The target is the DUF7793 domain-containing protein from Cytophaga hutchinsonii, and the binder is an antibody Fv.

Target sequence: MSKKYESECIKFYIEEGILYGIYLAPVLTLEVAQEVVKQRLLFAAGVTYPVLADIRNIKSVTSQARAFFAKPESNTFISAGALIVNNIFLETIGNIFIYLNKPSIPSRLFRNEQDAVKWLKTFL

Starting design, heavy and light chains: VH: QVQLQQSGPELVRPGASVKISCKASGYTFDFYPMNWVKQRPGQGLEWIGWIVPEFGVPKYNEKFKGKATLTVDKSSSTAFMQLSSLTSEDSAVYFCATSTTSYEDYWGQGTTVTVSS VL: DIVMTQAAFSNPVTLGTSASISCRSSKSLLFGNESNQLYWYLQRPGQSPQLLIYRASNRFSGVPDRFSGSGSGTDFALRISRVEAEDVGVYYCGQSVQPPITFGTGTKLELK

The predicted pose of the binder on its target:
């Protein structure tokens, strides 16, 4: 019933109208970011979703990957993006992404999934 | 094998500046935070700040803003900390350490800075 | 700033017996109400600190299983079973739930 995708880099699924992207790669490089966006577009199949990006397993993100994720073309079919972090280093990276790279969609950082889902549901 | 090799001890006069280094090997320097920590004789540990080499933008403990300046040289996998306007309160051992946001945490051997008149 | 409180000394211990070191924080160390951002370090005489326990209860790679961490929120403990001579030193707890990263003042473990 539930549609799923999984690779070494990312896992996608849809729950209650929210597209979940669970990041598995320890470092998000430009090459990984490009693959993730490609696979999300294939997975979403032209449907717009609010997206939960779970980066809690990530150790680092390159500046090139952040810039790539912020581009309008990388956010096609995303209505809003929530970033889930579990430490102050990832929180710092998320703040740099939101306030310096300025992604093309509404974007917010959350310390837990429950608050992120509550916010994303306002875009359904 | 992760290794952090710090520069040698420094004896400096009040009002001067000093720059100490931390050379990293055994991991990808660019992607992980480098922390700096101060320990005065017989005292505990104080976090000064961190810098991620890929970003080049440091984050400081407010107590050390204006005192410490963190930089990196990615080509040599070396982090630097400059301490300015030195006083006797800056006499301490200074450690570099990788970020504790991963499951690995490695510390340099420490650099002793002595400020004396 | 989050204040981390430790007693300056543990009771001196006999080799092979157990020791327990306490750490209390002025605020909850639960990040997002999910994980405790509490770390334990040992600094042996003349050495740099080394990580023992991350996120309150997880042993760092290469740390013997006689070290264990417990606690949640604001109250944490490090237990050392079967204390060995190499365990002598100062134990620090540290938090990374909010900047600045802060440490306890250290608890010295001594042998009888």
């Amino acid at each position: 019933m539930s549609k799923k995708y999984e690779s070494e880099c990312i896992k996608f699924y849809i729950e209650e109208g929210i597209l979940y992207g669970i990041y598995l790669a320890p470092v998000l490089t430009l090459e990984v970011a490009q693959e993730v966006v490609k696979q999300r577009l294939l997975f979403a199949a032209g449907v717009t979703y609010p997206v939960l990006a779970d980066i809690r397993n990530i150790k680092s993100v390159t500046s090139q990957a952040r810039a790539f994720f912020a581009k309008p073309e990388s956010n096609t079919f995303i209505s809003a993006g929530a970033l889930i972090v579990n430490n102050i280093f990832l929180e710092t990276i998320g703040n740099i992404f939101i306030y310096l790279n300025k992604p093309s969609i509404p974007s917010r950082l959350f310390r837990n999934e429950q608050d992120a889902v509550k916010w994303l549901k306002t875009f359904l | 094998q992760v290794q952090l090799q710090q520069s040698g001890p420094e004896l400096v006069r009040p009002g001067a500046s000093v720059k100490i280094s931390c050379k990293a090997s055994g991991y990808t320097f660019d992607f992980y935070p480098m922390n700096w920590v101060k320990q005065r004789p017989g005292q505990g540990l104080e976090w000064i700040g961190w810098i991620v080499p890929e970003f080049g933008v440091p984050k400081y403990n407010e107590k050390f803003k204006g005192k410490a300046t963190l930089t990196v040289d990615k080509s040599s996998s070396t982090a630097f900390m400059q301490l300015s306007s030195l006083t006797s309160e800056d006499s301490a051992v200074y450690f570099c350490a990788t970020s504790t946001t991963s499951y690995e945490d490695y510390w340099g051997q420490g650099t002793t800075v002595t400020v004396s008149s | 700033d989050i204040v981390m409180t430790q007693a300056a000394f543990s009771n001196p211990v006999t080799l092979g017996t157990s020791a327990s070191i306490s750490c209390r924080s002025s605020k909850s160390l639960l990040f997002g109400n999910e994980s405790n951002q509490l770390y334990w370090y040992l600094q042996r005489p003349g050495q740099s600190p080394q990580l023992l326990i991350y996120r309150a209860s997880n042993r760092f790679s290469g740390v013997p299983d006689r070290f264990s961490g417990s606690g949640s929120g604001t109250d944490f403990a490090l237990r050392i079973s079967r204390v060995e001579a190499e365990d002598v030193g100062v134990y620090y707890c540290g938090q990374s739930v909010q900047p600045p990263i802060t440490f306890g003042t250290g608890t010295k473990l001594e042998l009888k």

The structures and binding effects described here are computed, not measured; they are plausible, but they remain predictions. Residues are numbered sequentially along each chain, not by an antibody scheme.

The first design carried a single light-chain mutation in CDR-L1, F31->M. Predicted binding was strongly reduced, so the starting design remained the best design so far. F31 had packed against the target's V85, N86, N87, I88 and R111, a broad patch for one side chain. With M31 the model gave no pose it was confident in, so any new contacts are unknown. Methionine is also hydrophobic, but it lacks an aromatic ring, which may be what this patch needs.

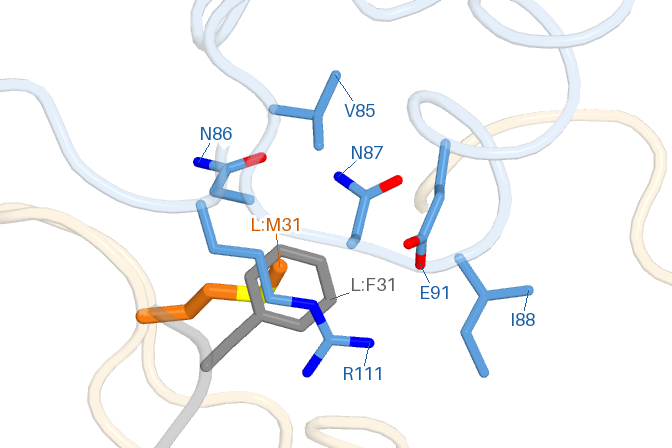
Light-chain F31->M, with the old side chain in gray, the new one in orange and the target's V85, N86, N87, I88, E91 and R111 in blue. Only one of the repeated predictions is pictured each time, with dashes for its possible hydrogen bonds; the description keeps to bonds found in a majority of the models.

Next came heavy-chain W50->F, in CDR-H2. Computed binding went down sharply, and the mutation was not kept. W50 had packed on the target's I88, F89 and T92, whereas F50 had no reliable modelled position. Phenylalanine keeps the aromatic character but is smaller, so the loss probably reflects the missing bulk.

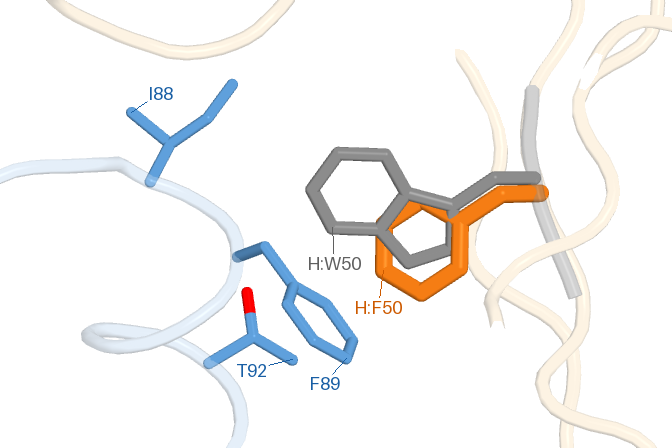
Heavy-chain W50->F laid onto the earlier design's pose, with the target's I88, F89 and T92.

The third design combined two light-chain mutations, G32->W in CDR-L1 and P99->I in CDR-L3. Predicted binding was again strongly reduced, and neither was carried forward. G32 had made only marginal contact with the target's R111 and N112, while P99 had packed on I88. The complex could not be placed confidently with the two changes together. A bulky tryptophan may not fit where glycine sat, but this design cannot separate its effect from that of isoleucine.

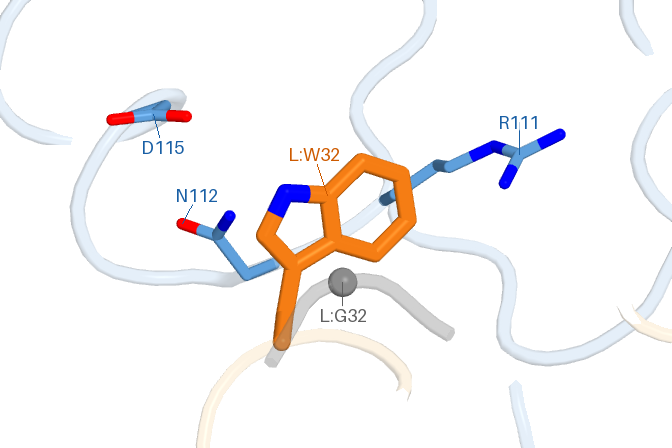
Light-chain G32->W laid onto the earlier design's pose, with the target's R111, N112 and D115.

Heavy-chain F31->V, in CDR-H1, followed. Binding was predicted to be reduced, and F31 stayed. Its side chain had packed on the target's V27 and T62, while its backbone hydrogen-bonded to S60. No dependable pose emerged for V31. Valine is hydrophobic but smaller and not aromatic, so it probably covers less of this surface.

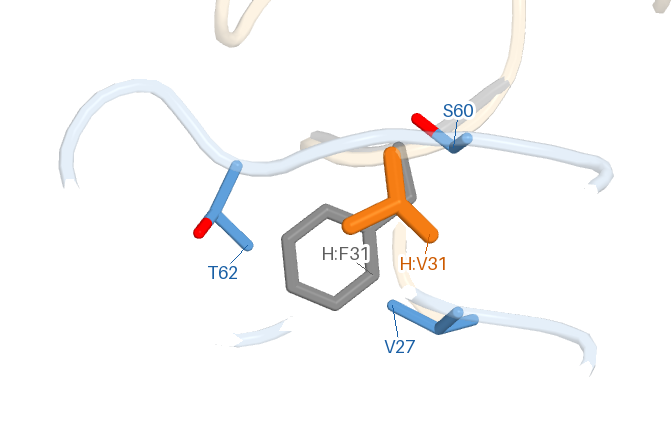
Heavy-chain F31->V, with the target's V27, S60 and T62.

In the fifth design, the heavy-chain mutation was E54->Y, in CDR-H2. This too lowered computed binding, and the starting design still stood. E54 had packed on the target's T62; the model was not confident about where Y54 would go. Tyrosine is larger and carries no negative charge, and with the basic R66 on this side of the target, losing that charge may have hurt.

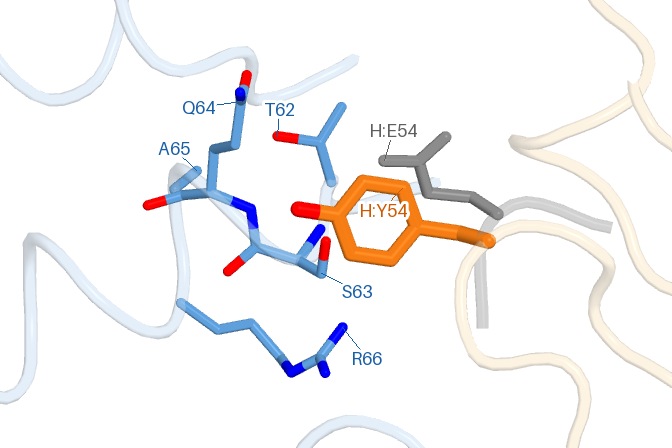
Heavy-chain E54->Y laid onto the earlier design's pose, with the target's T62, S63, Q64, A65 and R66.

Two heavy-chain mutations were then paired, P33->S in CDR-H1 and W50->Y in CDR-H2. Predicted binding was reduced, and both were dropped. P33 had packed on the target's F89, and W50 on I88, F89 and T92. No trustworthy pose was available for the pair. Both replacements are more polar than the residues they displaced, which may suit this largely hydrophobic surface poorly, though the share of each is unknown.

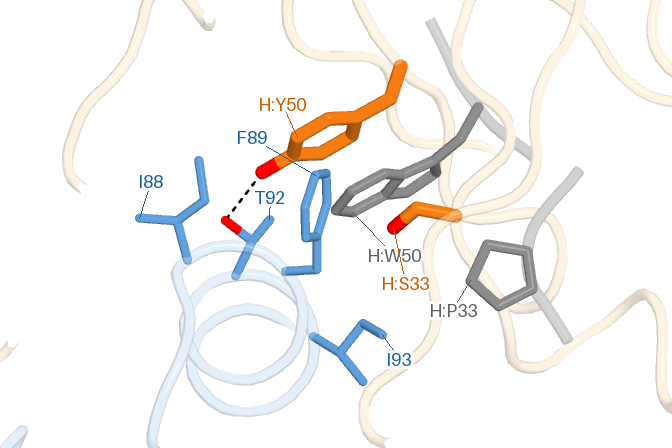
Heavy-chain W50->Y and P33->S, with the target's I88, F89, T92 and I93.

Light-chain S35->G, in CDR-L1, was the only mutation in the seventh design. Predicted binding was essentially unchanged, and the mutation was not carried forward. S35 had only brushed the target's N86, and G35 made no lasting contact. Elsewhere, heavy-chain V52 gained packing on I96, E54 a salt bridge with R66, and S102 packing on N87, while Y32 lost its packing on K59. The small effect fits a side chain that contributed little.

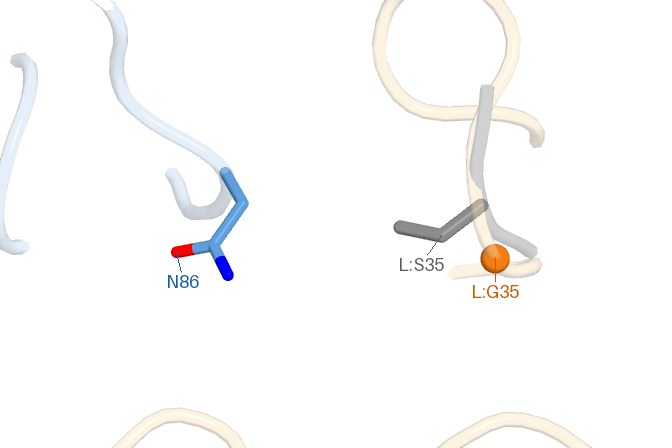
Light-chain S35->G, with the target's N86.

The eighth design joined heavy-chain F55->Y, in CDR-H2, to light-chain P99->F, in CDR-L3. Predicted binding improved, and the pair became the best design so far. F55 had packed on the target's R66 and I96. Y55 kept both contacts, added I93, and its side chain hydrogen-bonded to the backbone of V61. Light-chain F99 packed on I88, as P99 had. Tyrosine's added polar group offers a plausible reason for the gain, but the mutations came together and neither can be credited alone.

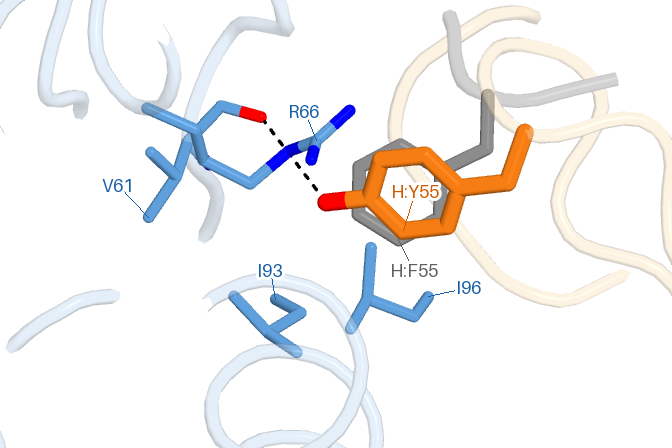
Heavy-chain F55->Y, with the target's V61, R66, I93 and I96.

On that new background, the ninth design paired light-chain G32->L, in CDR-L1, with Q98->P, in CDR-L3. Computed binding fell steeply, and neither mutation was retained. G32 had sat lightly against the target's R111 and N112, and Q98 against I88. The model could not settle on a pose. Leucine's bulk at position 32 is a possible cause, but Q98->P may have contributed.

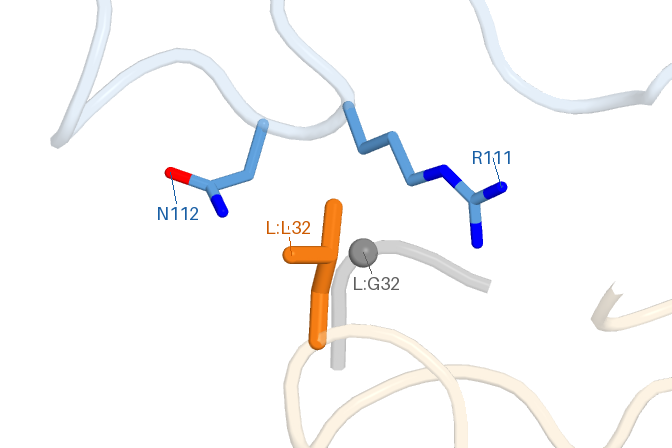
Light-chain G32->L laid onto the earlier design's pose, with the target's R111 and N112.

Heavy-chain S102->H, in CDR-H3, was next. It improved predicted binding and was carried forward. S102 had made no lasting contact with the target in the design it came from, whereas H102 packed on N87. Histidine's larger side chain may simply reach a surface that serine could not.

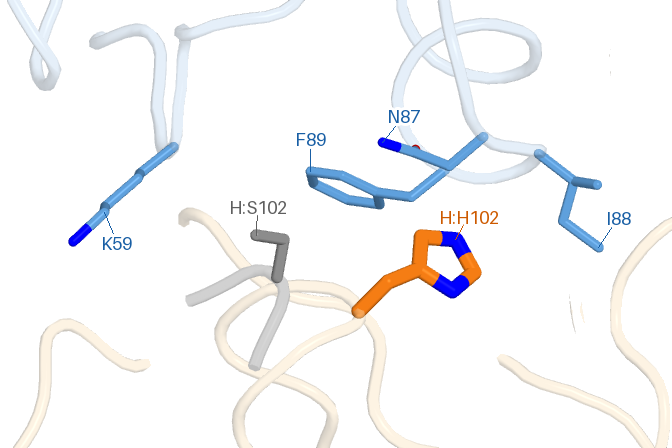
Heavy-chain S102->H, with the target's K59, N87, I88 and F89.

The eleventh design returned to light-chain position 32, this time with G32->M alone. Predicted binding was strongly reduced, and glycine remained. G32's contacts with the target's R111 and N112 had been slight, and M32 had no confident placement. With no second mutation to share the blame, this suggests that a long side chain is poorly accommodated here.

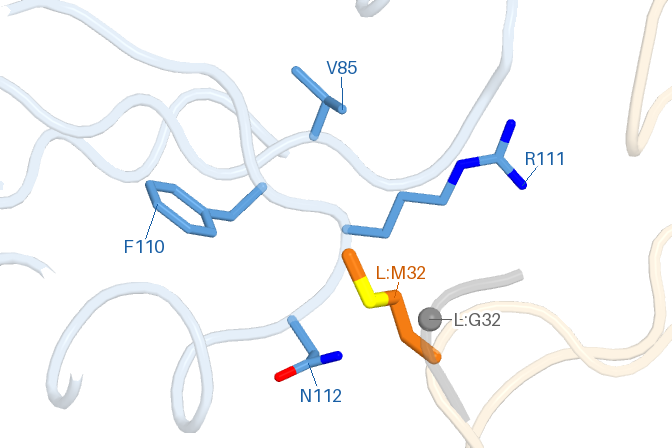
Light-chain G32->M laid onto the earlier design's pose, with the target's V85, F110, R111 and N112.

Light-chain position 31 also came up again, as F31->L. Computed binding went down by a large margin, so F31 was kept. It had still been packing on the target's V85, N86, N87, I88 and R111, and L31 gave no reliable pose. Leucine, like methionine, is hydrophobic without being aromatic, so the ring itself seems to matter.

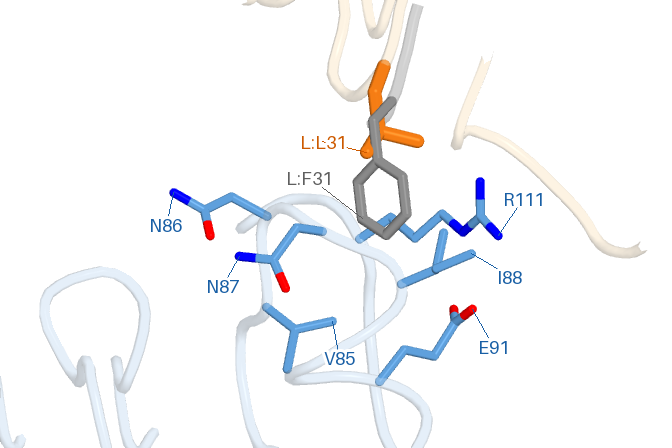
Light-chain F31->L laid onto the earlier design's pose, with the target's V85, N86, N87, I88, E91 and R111.

The thirteenth design carried heavy-chain S99->F, in CDR-H3. Predicted binding improved, and this became the best design so far. The contacts do not explain why: neither S99 nor F99 held a steady contact with the target, and the nearby T101 and H102 lost their packing on K59 and N87. An effect within the antibody is possible, but nothing here shows it.

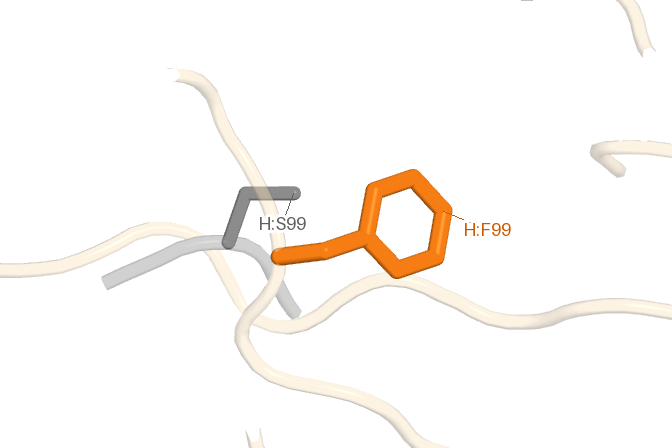
Heavy-chain S99->F, with no target residue close enough to be drawn.

The last design changed light-chain F99->E, in CDR-L3. Predicted binding was reduced, and F99 was retained. F99 had packed on the target's I88, while E99 made only glancing contact with I88 and T92; heavy-chain E54 also lost its packing on T62. A charged side chain is probably a poor match for hydrophobic I88.

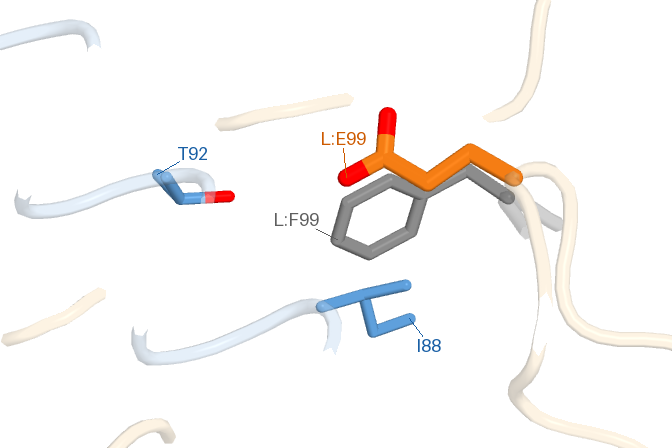
Light-chain F99->E, with the target's I88 and T92.

The overall best was therefore the thirteenth design, with heavy-chain F55->Y, S99->F and S102->H and light-chain P99->F. Its predicted binding is far better than the starting design's, though its modelled interface is only moderately confident.

Final design, heavy and light chains: VH: QVQLQQSGPELVRPGASVKISCKASGYTFDFYPMNWVKQRPGQGLEWIGWIVPEYGVPKYNEKFKGKATLTVDKSSSTAFMQLSSLTSEDSAVYFCATFTTHYEDYWGQGTTVTVSS VL: DIVMTQAAFSNPVTLGTSASISCRSSKSLLFGNESNQLYWYLQRPGQSPQLLIYRASNRFSGVPDRFSGSGSGTDFALRISRVEAEDVGVYYCGQSVQFPITFGTGTKLELK

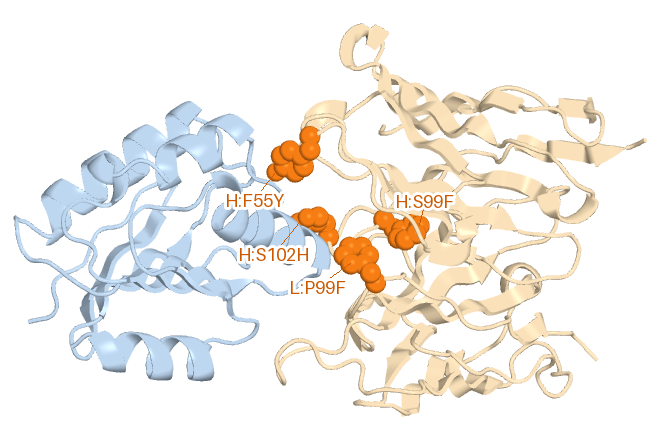
The whole final complex, with the target in pale blue, the binder in pale orange and the side chains that differ from the start as orange spheres.

For this target, the predictions favor aromatic side chains at a few key positions. Light-chain F31 covers the V85 to I88 stretch and R111, and neither methionine nor leucine replaced it. Heavy-chain W50 sits on I88 and F89 and appears to need its full size: phenylalanine alone failed, and tyrosine did worse alongside P33->S. Heavy-chain F31 is favored over valine against V27 and T62. Light-chain position 99 should stay uncharged to face I88; phenylalanine did better than glutamate there, but its advantage over proline was never isolated.

Polar groups seem to help around the 60s loop. Heavy-chain E54, which hydrogen-bonds to S63 in the final model, is better left acidic than made tyrosine, and Y55 reaches the backbone of V61, though its gain came jointly with light-chain F99. In CDR-H3, histidine at 102 is favored, with its contact shifting from N87 to K59 in the final model, and phenylalanine at 99 is favored for reasons the contacts leave open. The clearest thing to avoid is bulk at light-chain G32, beside R111 and N112: methionine failed there alone, and tryptophan and leucine failed in combinations. Light-chain S35, by contrast, tolerated glycine and looks like a minor contributor.